Editing a minibinder against a plant exportin-1 domain

The target is an Exportin-1 C-terminal domain-containing protein from the flowering plant group Mesangiospermae, and the sequence may represent a single domain of it.

Target sequence: MRSIFFFWQCASAIDSLAAFYFNNITAGDNPPSPAALNLARHIGELPSLFPQILKSLFEIIIFEDAGNQWSLSRPILSLIMISEQMFSDLRAQILASQPLDQQQRLSQCFDKLMTDVTRSLEPKNRDRFTQNLTTFRHDFRAK

The site is a mostly helical surface near the start of this chain, addressed by a three-helix minibinder of 71 residues.

Starting binder: NMSKEEKVVKAFSKLMEKYEKAFEKFQKSKGGSEEDEEEFVEALIELLEALGTMTDEELEEFAKKKKKEAN

The two are predicted to dock like this:
């Protein structure tokens, strides 16, 4: 069983890592610093790390009854911003893991998740994504 | 005598403490210190490498330890 408490304890560190990567590697206007290039090299040597973390965070949002799921919105958005392909692949994996009658509902929830969310980690965009993620969980779990 | 899992969890906890201190310094500099940025990134890299090698059991043991410390 994945530990929800682990991800709550590490959510800030995961967000810091992913946000630094996005701001300095993916979206950076300036040449990356030597520190940022060193980070990018280490991430490239661990190609499954970010996908595995994002999968675990989504599984918590979808399947766990514990409170404070919205605290995970920050690391989830930061990871999505790093790679749209990573998020698309993960969405497909999660959908394929579900019974057919749940796949349709979950797909409809996913279709709405990125509504009015741009490729940005600015506060307004983070707030919008948090609202969308809260709605995502509520709509899927309501039946 | 500590189990292998307890040794890994203890080591990871120390990396989390290093990260927290480096993050505070980096935030206080508001991005104006290359030394603080390097220290912050190095701490994150160490966490990343440790996280990539931990088993699900070790992750759960760490979470239980942090829950006890919070209480």

At one end of the site, target F6 is surrounded by binder F12, L51, L59, F62 and A63. In the middle, binder Y19 meets target A13 and S16, while binder L44 and L48 lie against target L17. At the other end, binder E37, F40 and V41 cover target F20. All structures and binding effects here are computed, and none is measured in a laboratory. Each variant is built from, and compared with, the best design so far, called the reference.

The first variant, E34Q in binder helix 2, is predicted to improve binding. Neither side chain keeps a stable contact with the target. Elsewhere, binder Y19 gains a hydrogen bond to the backbone of target S12, and binder D56 settles against target M1, but the contacts do not explain how removing this charge helps. The variant becomes the reference.

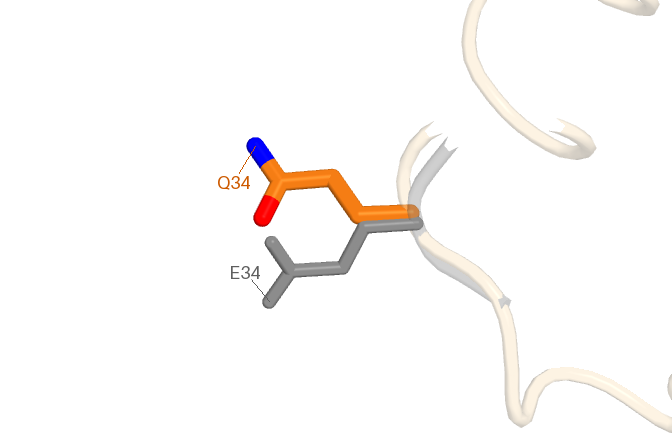
Binder edit E34Q, old side chain gray and new orange; target residues are blue in close-ups, though none is near enough to draw here. Each close-up shows one of several predicted models, with close polar atoms joined by dashes; only those that persist from model to model count as bonds in the text.

Together, D56A and E60R in helix 3 are predicted to impair binding. In the reference, binder D56 forms a salt bridge with target R2 and a hydrogen bond to the backbone of target M1, while binder E60 rests on target S3. The variant cannot be placed reliably. Removing two acids and adding a positive charge near a target arginine may be unfavorable, but neither edit is isolated. Both are dropped.

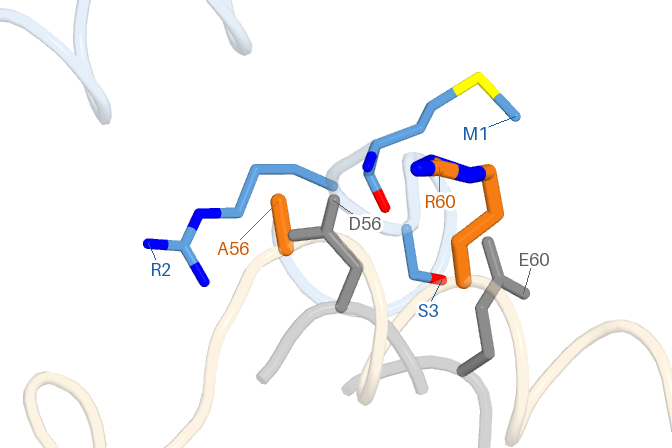
D56A and E60R laid onto the reference pose, with target M1, R2 and S3.

Pairing V41M in helix 2 with F62T in helix 3 is predicted to impair binding severely. Binder V41 normally sits against target F20 and A35, and binder F62 against target F6. The variant's position is uncertain, so its contacts are unknown. Methionine may crowd one hydrophobic patch, or threonine may cover too little of the other. The reference stands.

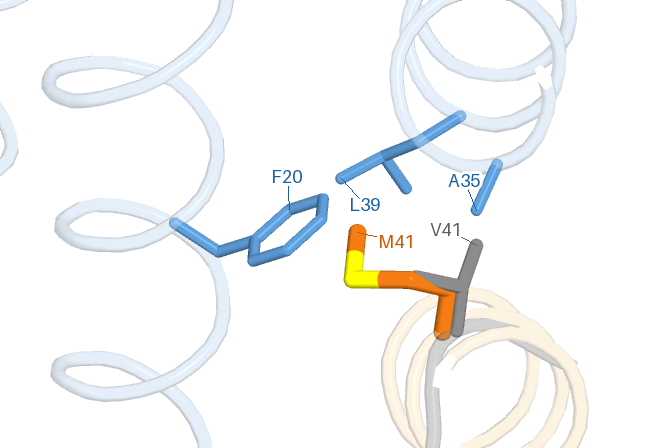
V41M superimposed on the reference pose, with target F20, A35 and L39.

L48E, in helix 2, is predicted to impair binding greatly and is discarded. The leucine occupies a largely nonpolar pocket of target L17, H42, I43, L46 and L49, and with glutamate no dependable arrangement of the complex emerges. The likely cost is stripping water from a charged group to bury it among hydrocarbon side chains.

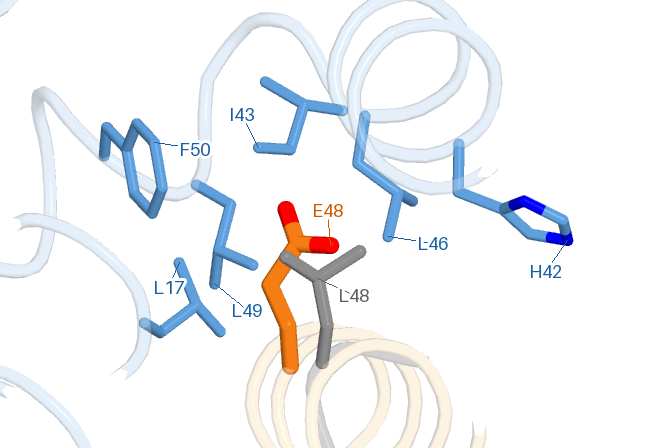
L48E laid onto the reference pose, among target L17, H42, I43, L46, L49 and F50.

One position along, E49L is predicted to impair binding. The binder's glutamate makes a hydrogen bond to target H42, whereas leucine only grazes target H42 and L46. A polar interaction seems to be given up for very little hydrophobic burial, so the glutamate stays.

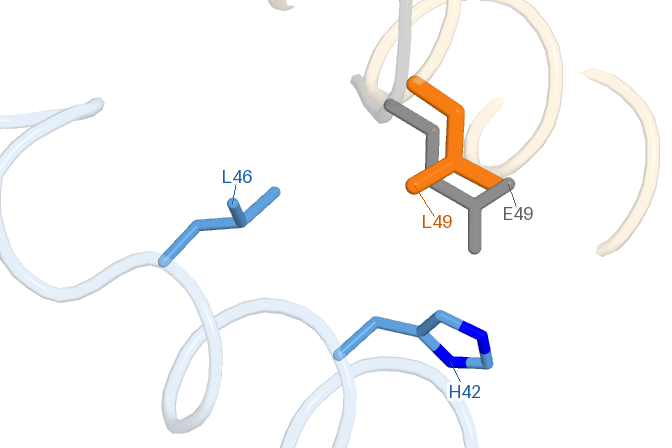
E49L beside target H42 and L46.

On its own, E60L is predicted to impair binding. Binder E60 lies against target S3, and the leucine variant has no trustworthy placement. This suggests that glutamate suits the target's polar N-terminal loop, and that its removal could have contributed to the result of D56A with E60R. The reference keeps E60.

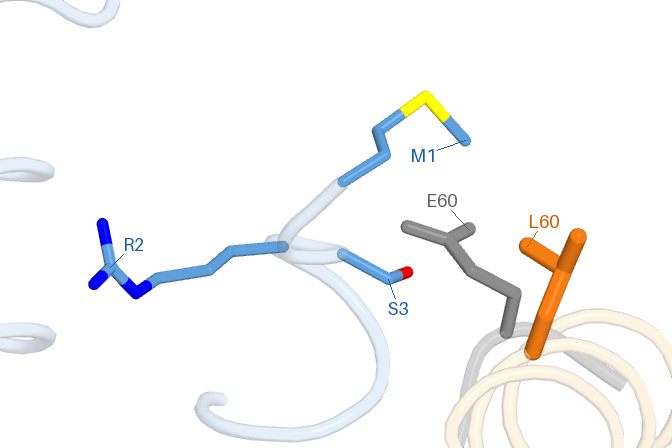
E60L near target M1, R2 and S3.

In helix 1, F23K is predicted to improve binding greatly. The phenylalanine leans on target S16, while the lysine donates a hydrogen bond to target S12. Binder L44 also gains contact with target S16 as binder F40 loses it. A flexible amine plausibly suits this pair of serines better than a nonpolar ring does. K23 is carried forward.

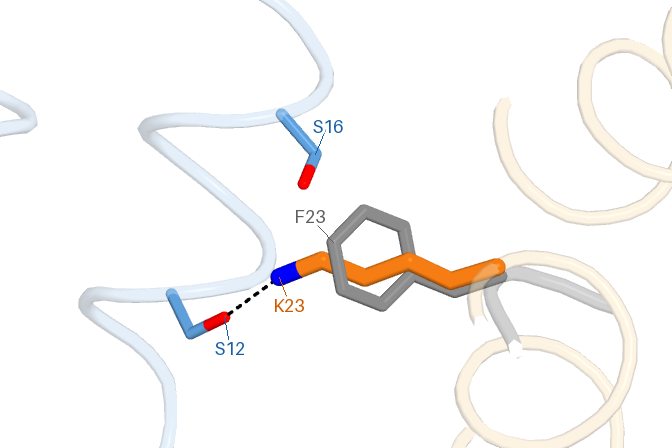
F23K with target S12 and S16.

The combination of L44I in helix 2 and E60D in helix 3 is predicted to impair binding sharply. Binder L44 reaches target S16, L17, F20 and L39, of which isoleucine retains only L17. Binder E60, hydrogen bonded to target S3 in this reference, becomes a shorter acid that merely brushes target M1 and S3. Binder M16 also loses target A13, and binder L48 loses target H42 and I43. Altered branching, shorter reach or both may unsettle the fit, and neither edit is kept.

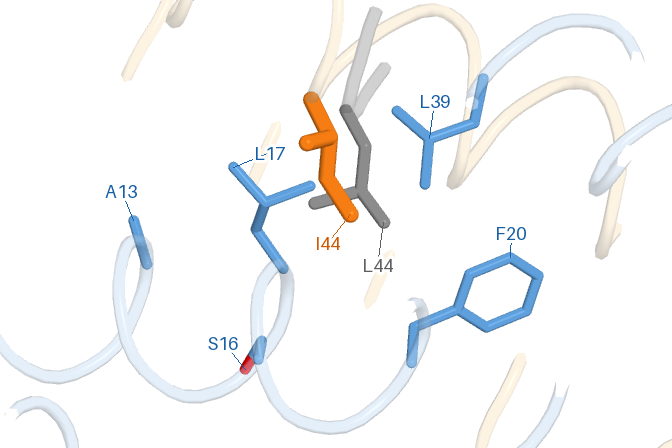
L44I among target A13, S16, L17, F20 and L39.

Two helix 3 edits, L59Q and F62Y, are jointly predicted to improve binding. Binder Q59 gives up the leucine's contact with target R2 but stays on target F6. Binder Y62 keeps a ring against F6 and adds target Q9, and binder M54, in a loop, now meets F6 too. The pair may supply a more polar rim while keeping that phenylalanine covered. Both enter the reference, with their separate contributions unknown.

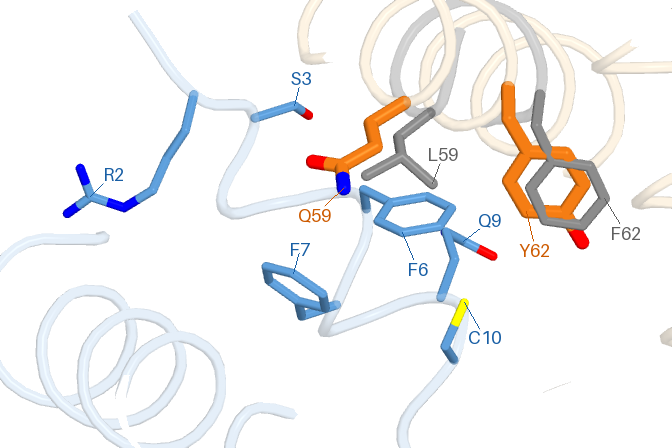
L59Q and F62Y with target R2, S3, F6, F7, Q9 and C10.

Y19F in helix 1, made with L44G in helix 2, is predicted to improve binding. Binder Y19 hydrogen bonds to target S12, A13 and S16; phenylalanine forfeits those bonds and lies on target A13 and L17. Binder G44 hardly reaches L17, where leucine contacted target S16, L17 and L39. Binder F40 gains target S16 and L17, binder K23 settles on S16, and binder L48 loses target H42, I43 and L46. Removing the leucine may let the neighboring rings close around target L17, so the edits could depend on each other. Both are adopted.

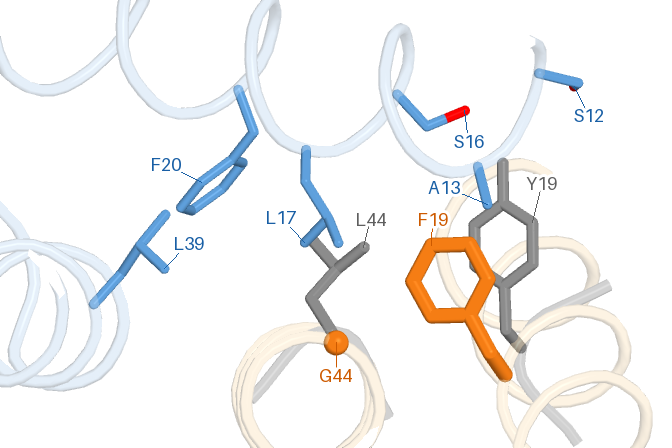
Y19F and L44G with target S12, A13, S16, L17, F20 and L39.

L51K, late in helix 2, is predicted to impair binding strongly. Leucine nestles among target F6, C10, I14 and I53, whereas lysine lies along target F6 and F7. Binder F19 also loses target L17, and binder A63 loses target F6. The charged tip probably cannot be accommodated in the nonpolar pocket. L51 is retained.

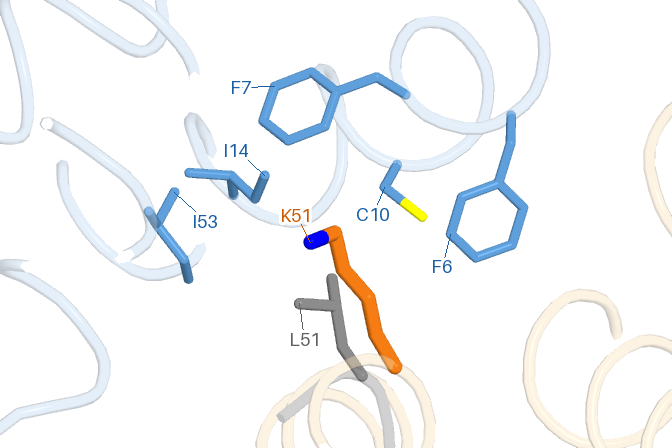
L51K among target F6, F7, C10, I14 and I53.

With E38Q in helix 2, predicted binding is essentially unchanged. Both side chains only skim target A35, so the charge appears to matter little at this edge of the interface. The reference remains as it is.

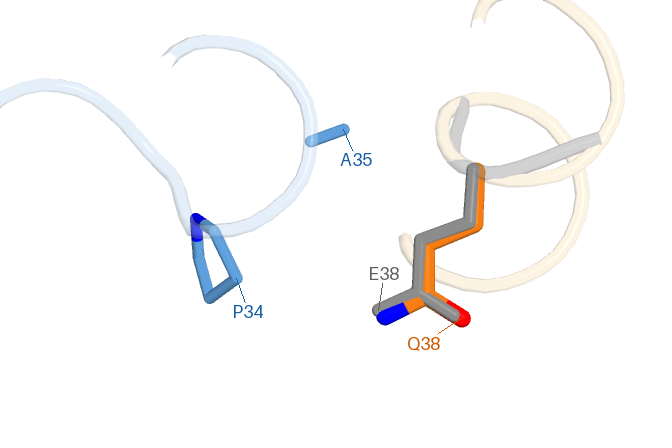
E38Q near target P34 and A35.

F40Y, also in helix 2, is predicted to leave binding about the same. The ring stays on target L17 and F20, and its new hydroxyl bonds to the side chain and backbone of target S16. Binder K23 loses the hydrogen bond it makes to that serine in the reference, so one partner may simply replace another. The edit is not kept.

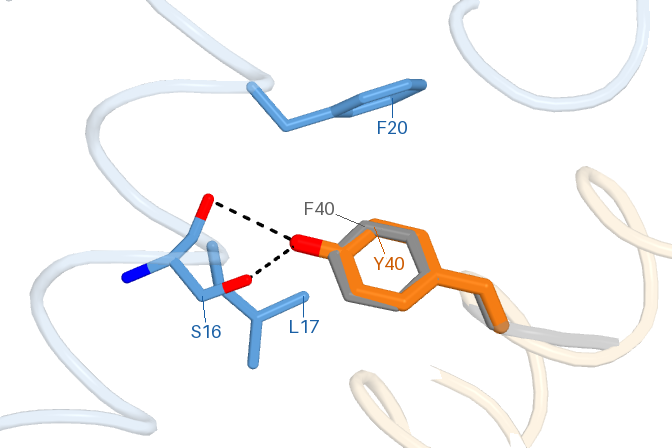
F40Y with target S16, L17 and F20.

Combining F26W in helix 1 with E49S in helix 2 makes little difference to predicted binding, and neither is adopted. Tryptophan rests on target F20 as phenylalanine does. Binder E49 by now makes only glancing contact with target H42 and L46, and serine just brushes L46. With the earlier hydrogen bond already absent, there may be little to lose.

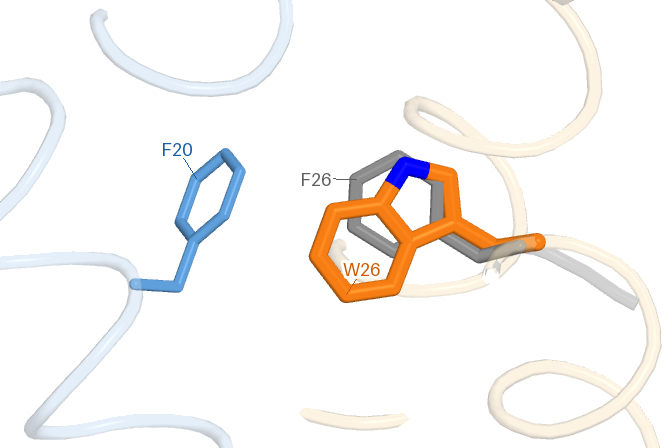
F26W beside target F20.

G44A in helix 2 and K66E in helix 3 are together predicted to impair binding. Alanine scarcely touches target L17 and L39, and binder residue 66 contacts target Q9 with either charge. Binder F40 loses target S16 and L17, and binder L51 loses target I14, although binder M16, F19 and L48 gain contacts. The added methyl may displace F40, or the charge reversal may be costly. Both edits are set aside.

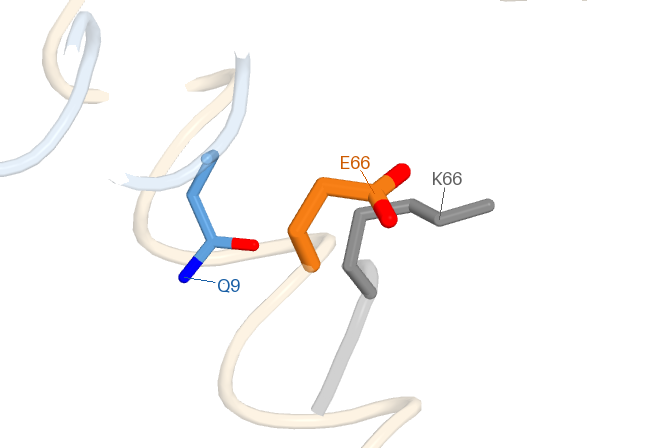
K66E beside target Q9.

A variant with E38Y and D56A is predicted to bind about as well as the reference, which stays. The tyrosine lightly touches target A35 and N38, and binder E42 gains a hydrogen bond to that asparagine. Binder D56 now only grazes target M1 and R2, and alanine grazes M1 alone. The starting salt bridge is already gone, which may explain the tolerance.

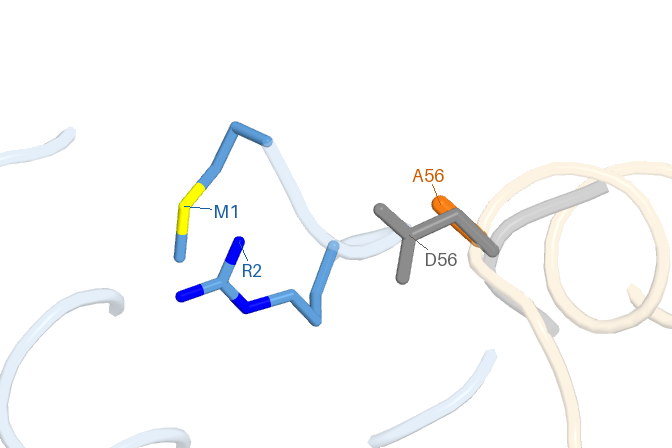
D56A near target M1 and R2.

Q59E, in helix 3, is predicted to impair binding. Glutamate keeps the contact with target F6 and adds target S3. Binder L51 trades target I14 and I53 for target L49, while binder M16 gains target C10 and binder F19 gains target S16. Since the side chain's shape hardly changes, a charge beside target F6 is the likely cause, perhaps by shifting L51 in its pocket. Q59 stays.

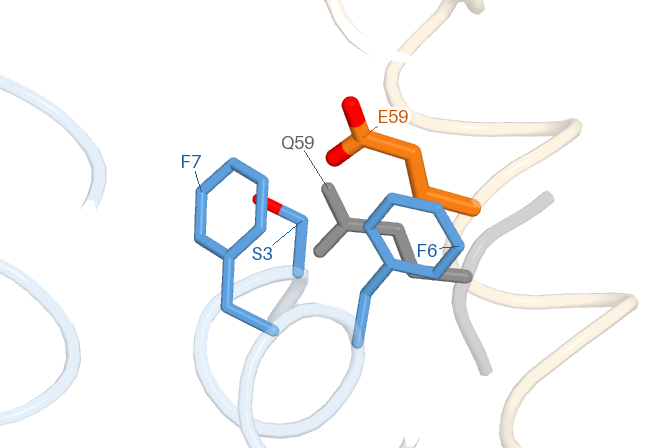
Q59E with target S3, F6 and F7.

Making F26V and Y62V together is predicted to impair binding by a wide margin. Binder V26 no longer holds target F20, and binder V62 keeps target F6 but loses target Q9. Binder E37 also leaves target A35, and binder L51 leaves target I53. Valine seems too short to stand in for these rings, though the blame cannot be divided between them. Both rings are retained.

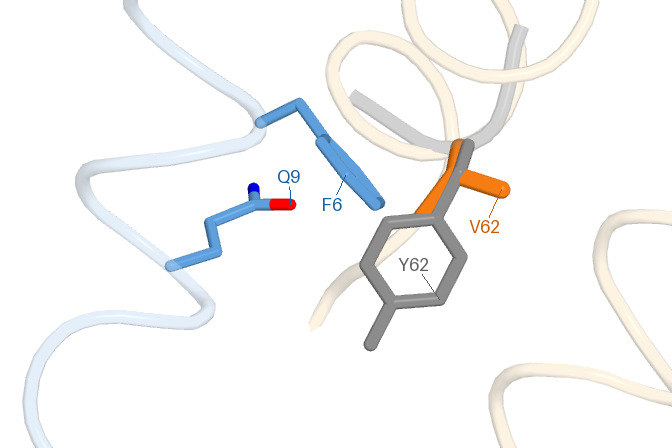
Y62V with target F6 and Q9.

M16Y in helix 1, paired with E37I in helix 2, is predicted to impair binding. Binder Y16 keeps methionine's contact with target A13, adds target C10 and bonds to the backbone of target Q9, while binder Y62 loses Q9. Binder I37 stays on target F20 but lacks glutamate's contact with target A35 and its hydrogen bond to target S33. Either that loss or competition between the tyrosines could be responsible. Neither edit is kept.

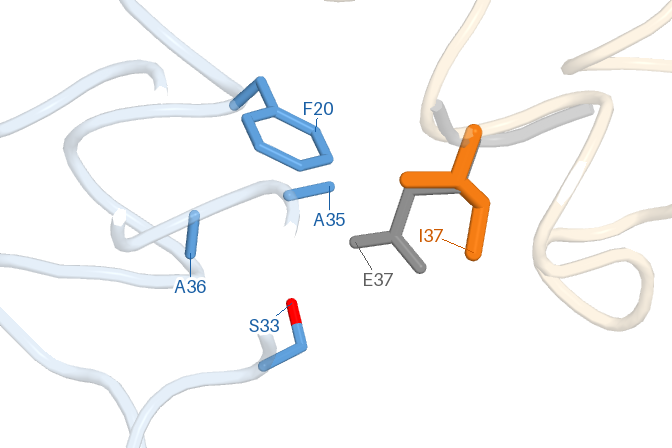
E37I with target F20, S33, A35 and A36.

The best design overall carries Y19F, F23K, E34Q, L44G, L59Q and F62Y. It is predicted to bind far better than the start, and its interface is modelled with confidence.

Final binder: NMSKEEKVVKAFSKLMEKFEKAKEKFQKSKGGSQEDEEEFVEAGIELLEALGTMTDEEQEEYAKKKKKEAN

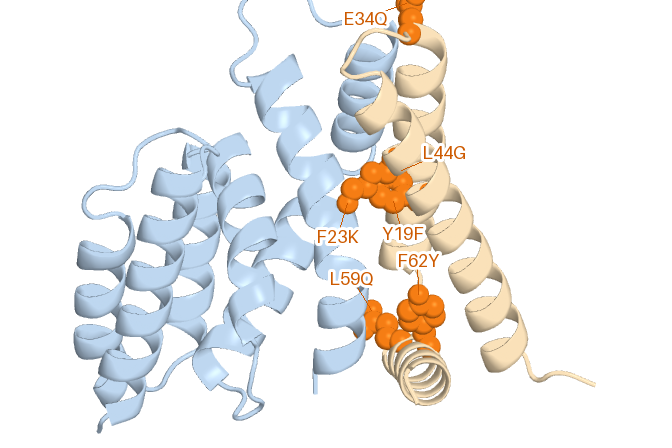
The whole final complex, with the target pale blue, the binder pale orange and side chains that differ from the start as orange spheres.

The predictions favor a nonpolar center against this target. Binder L48 lies on target L17 and F50, and binder L51 among target F6, C10, I14 and I53, and the charged replacement tried at each is very costly. Binder F19 and F40 cover target L17, with glycine at binder position 44 apparently leaving them room, although that glycine is tested only alongside F19. Target F20 takes binder V41 and aromatic rings at positions 26 and 40, where tryptophan and tyrosine, respectively, appear tolerated. Target F6 is enclosed by binder F12, M54 and A63, with a neutral glutamine favored over an acid at 59 and an aromatic ring seemingly preferred at 62.

Around that center, the predictions favor long polar side chains facing the target's serines: binder K23 for target S12 and S16, binder E60 for target S3 and, less certainly, binder E37 for target S33. Binder positions 38, 49 and 56 look permissive in the final setting. The changes to avoid are charges in the hydrophobic pockets, nonpolar replacements for the serines' hydrogen-bonding partners and, on the evidence of paired edits, small branched residues in place of the rings that cover target F6 and F20.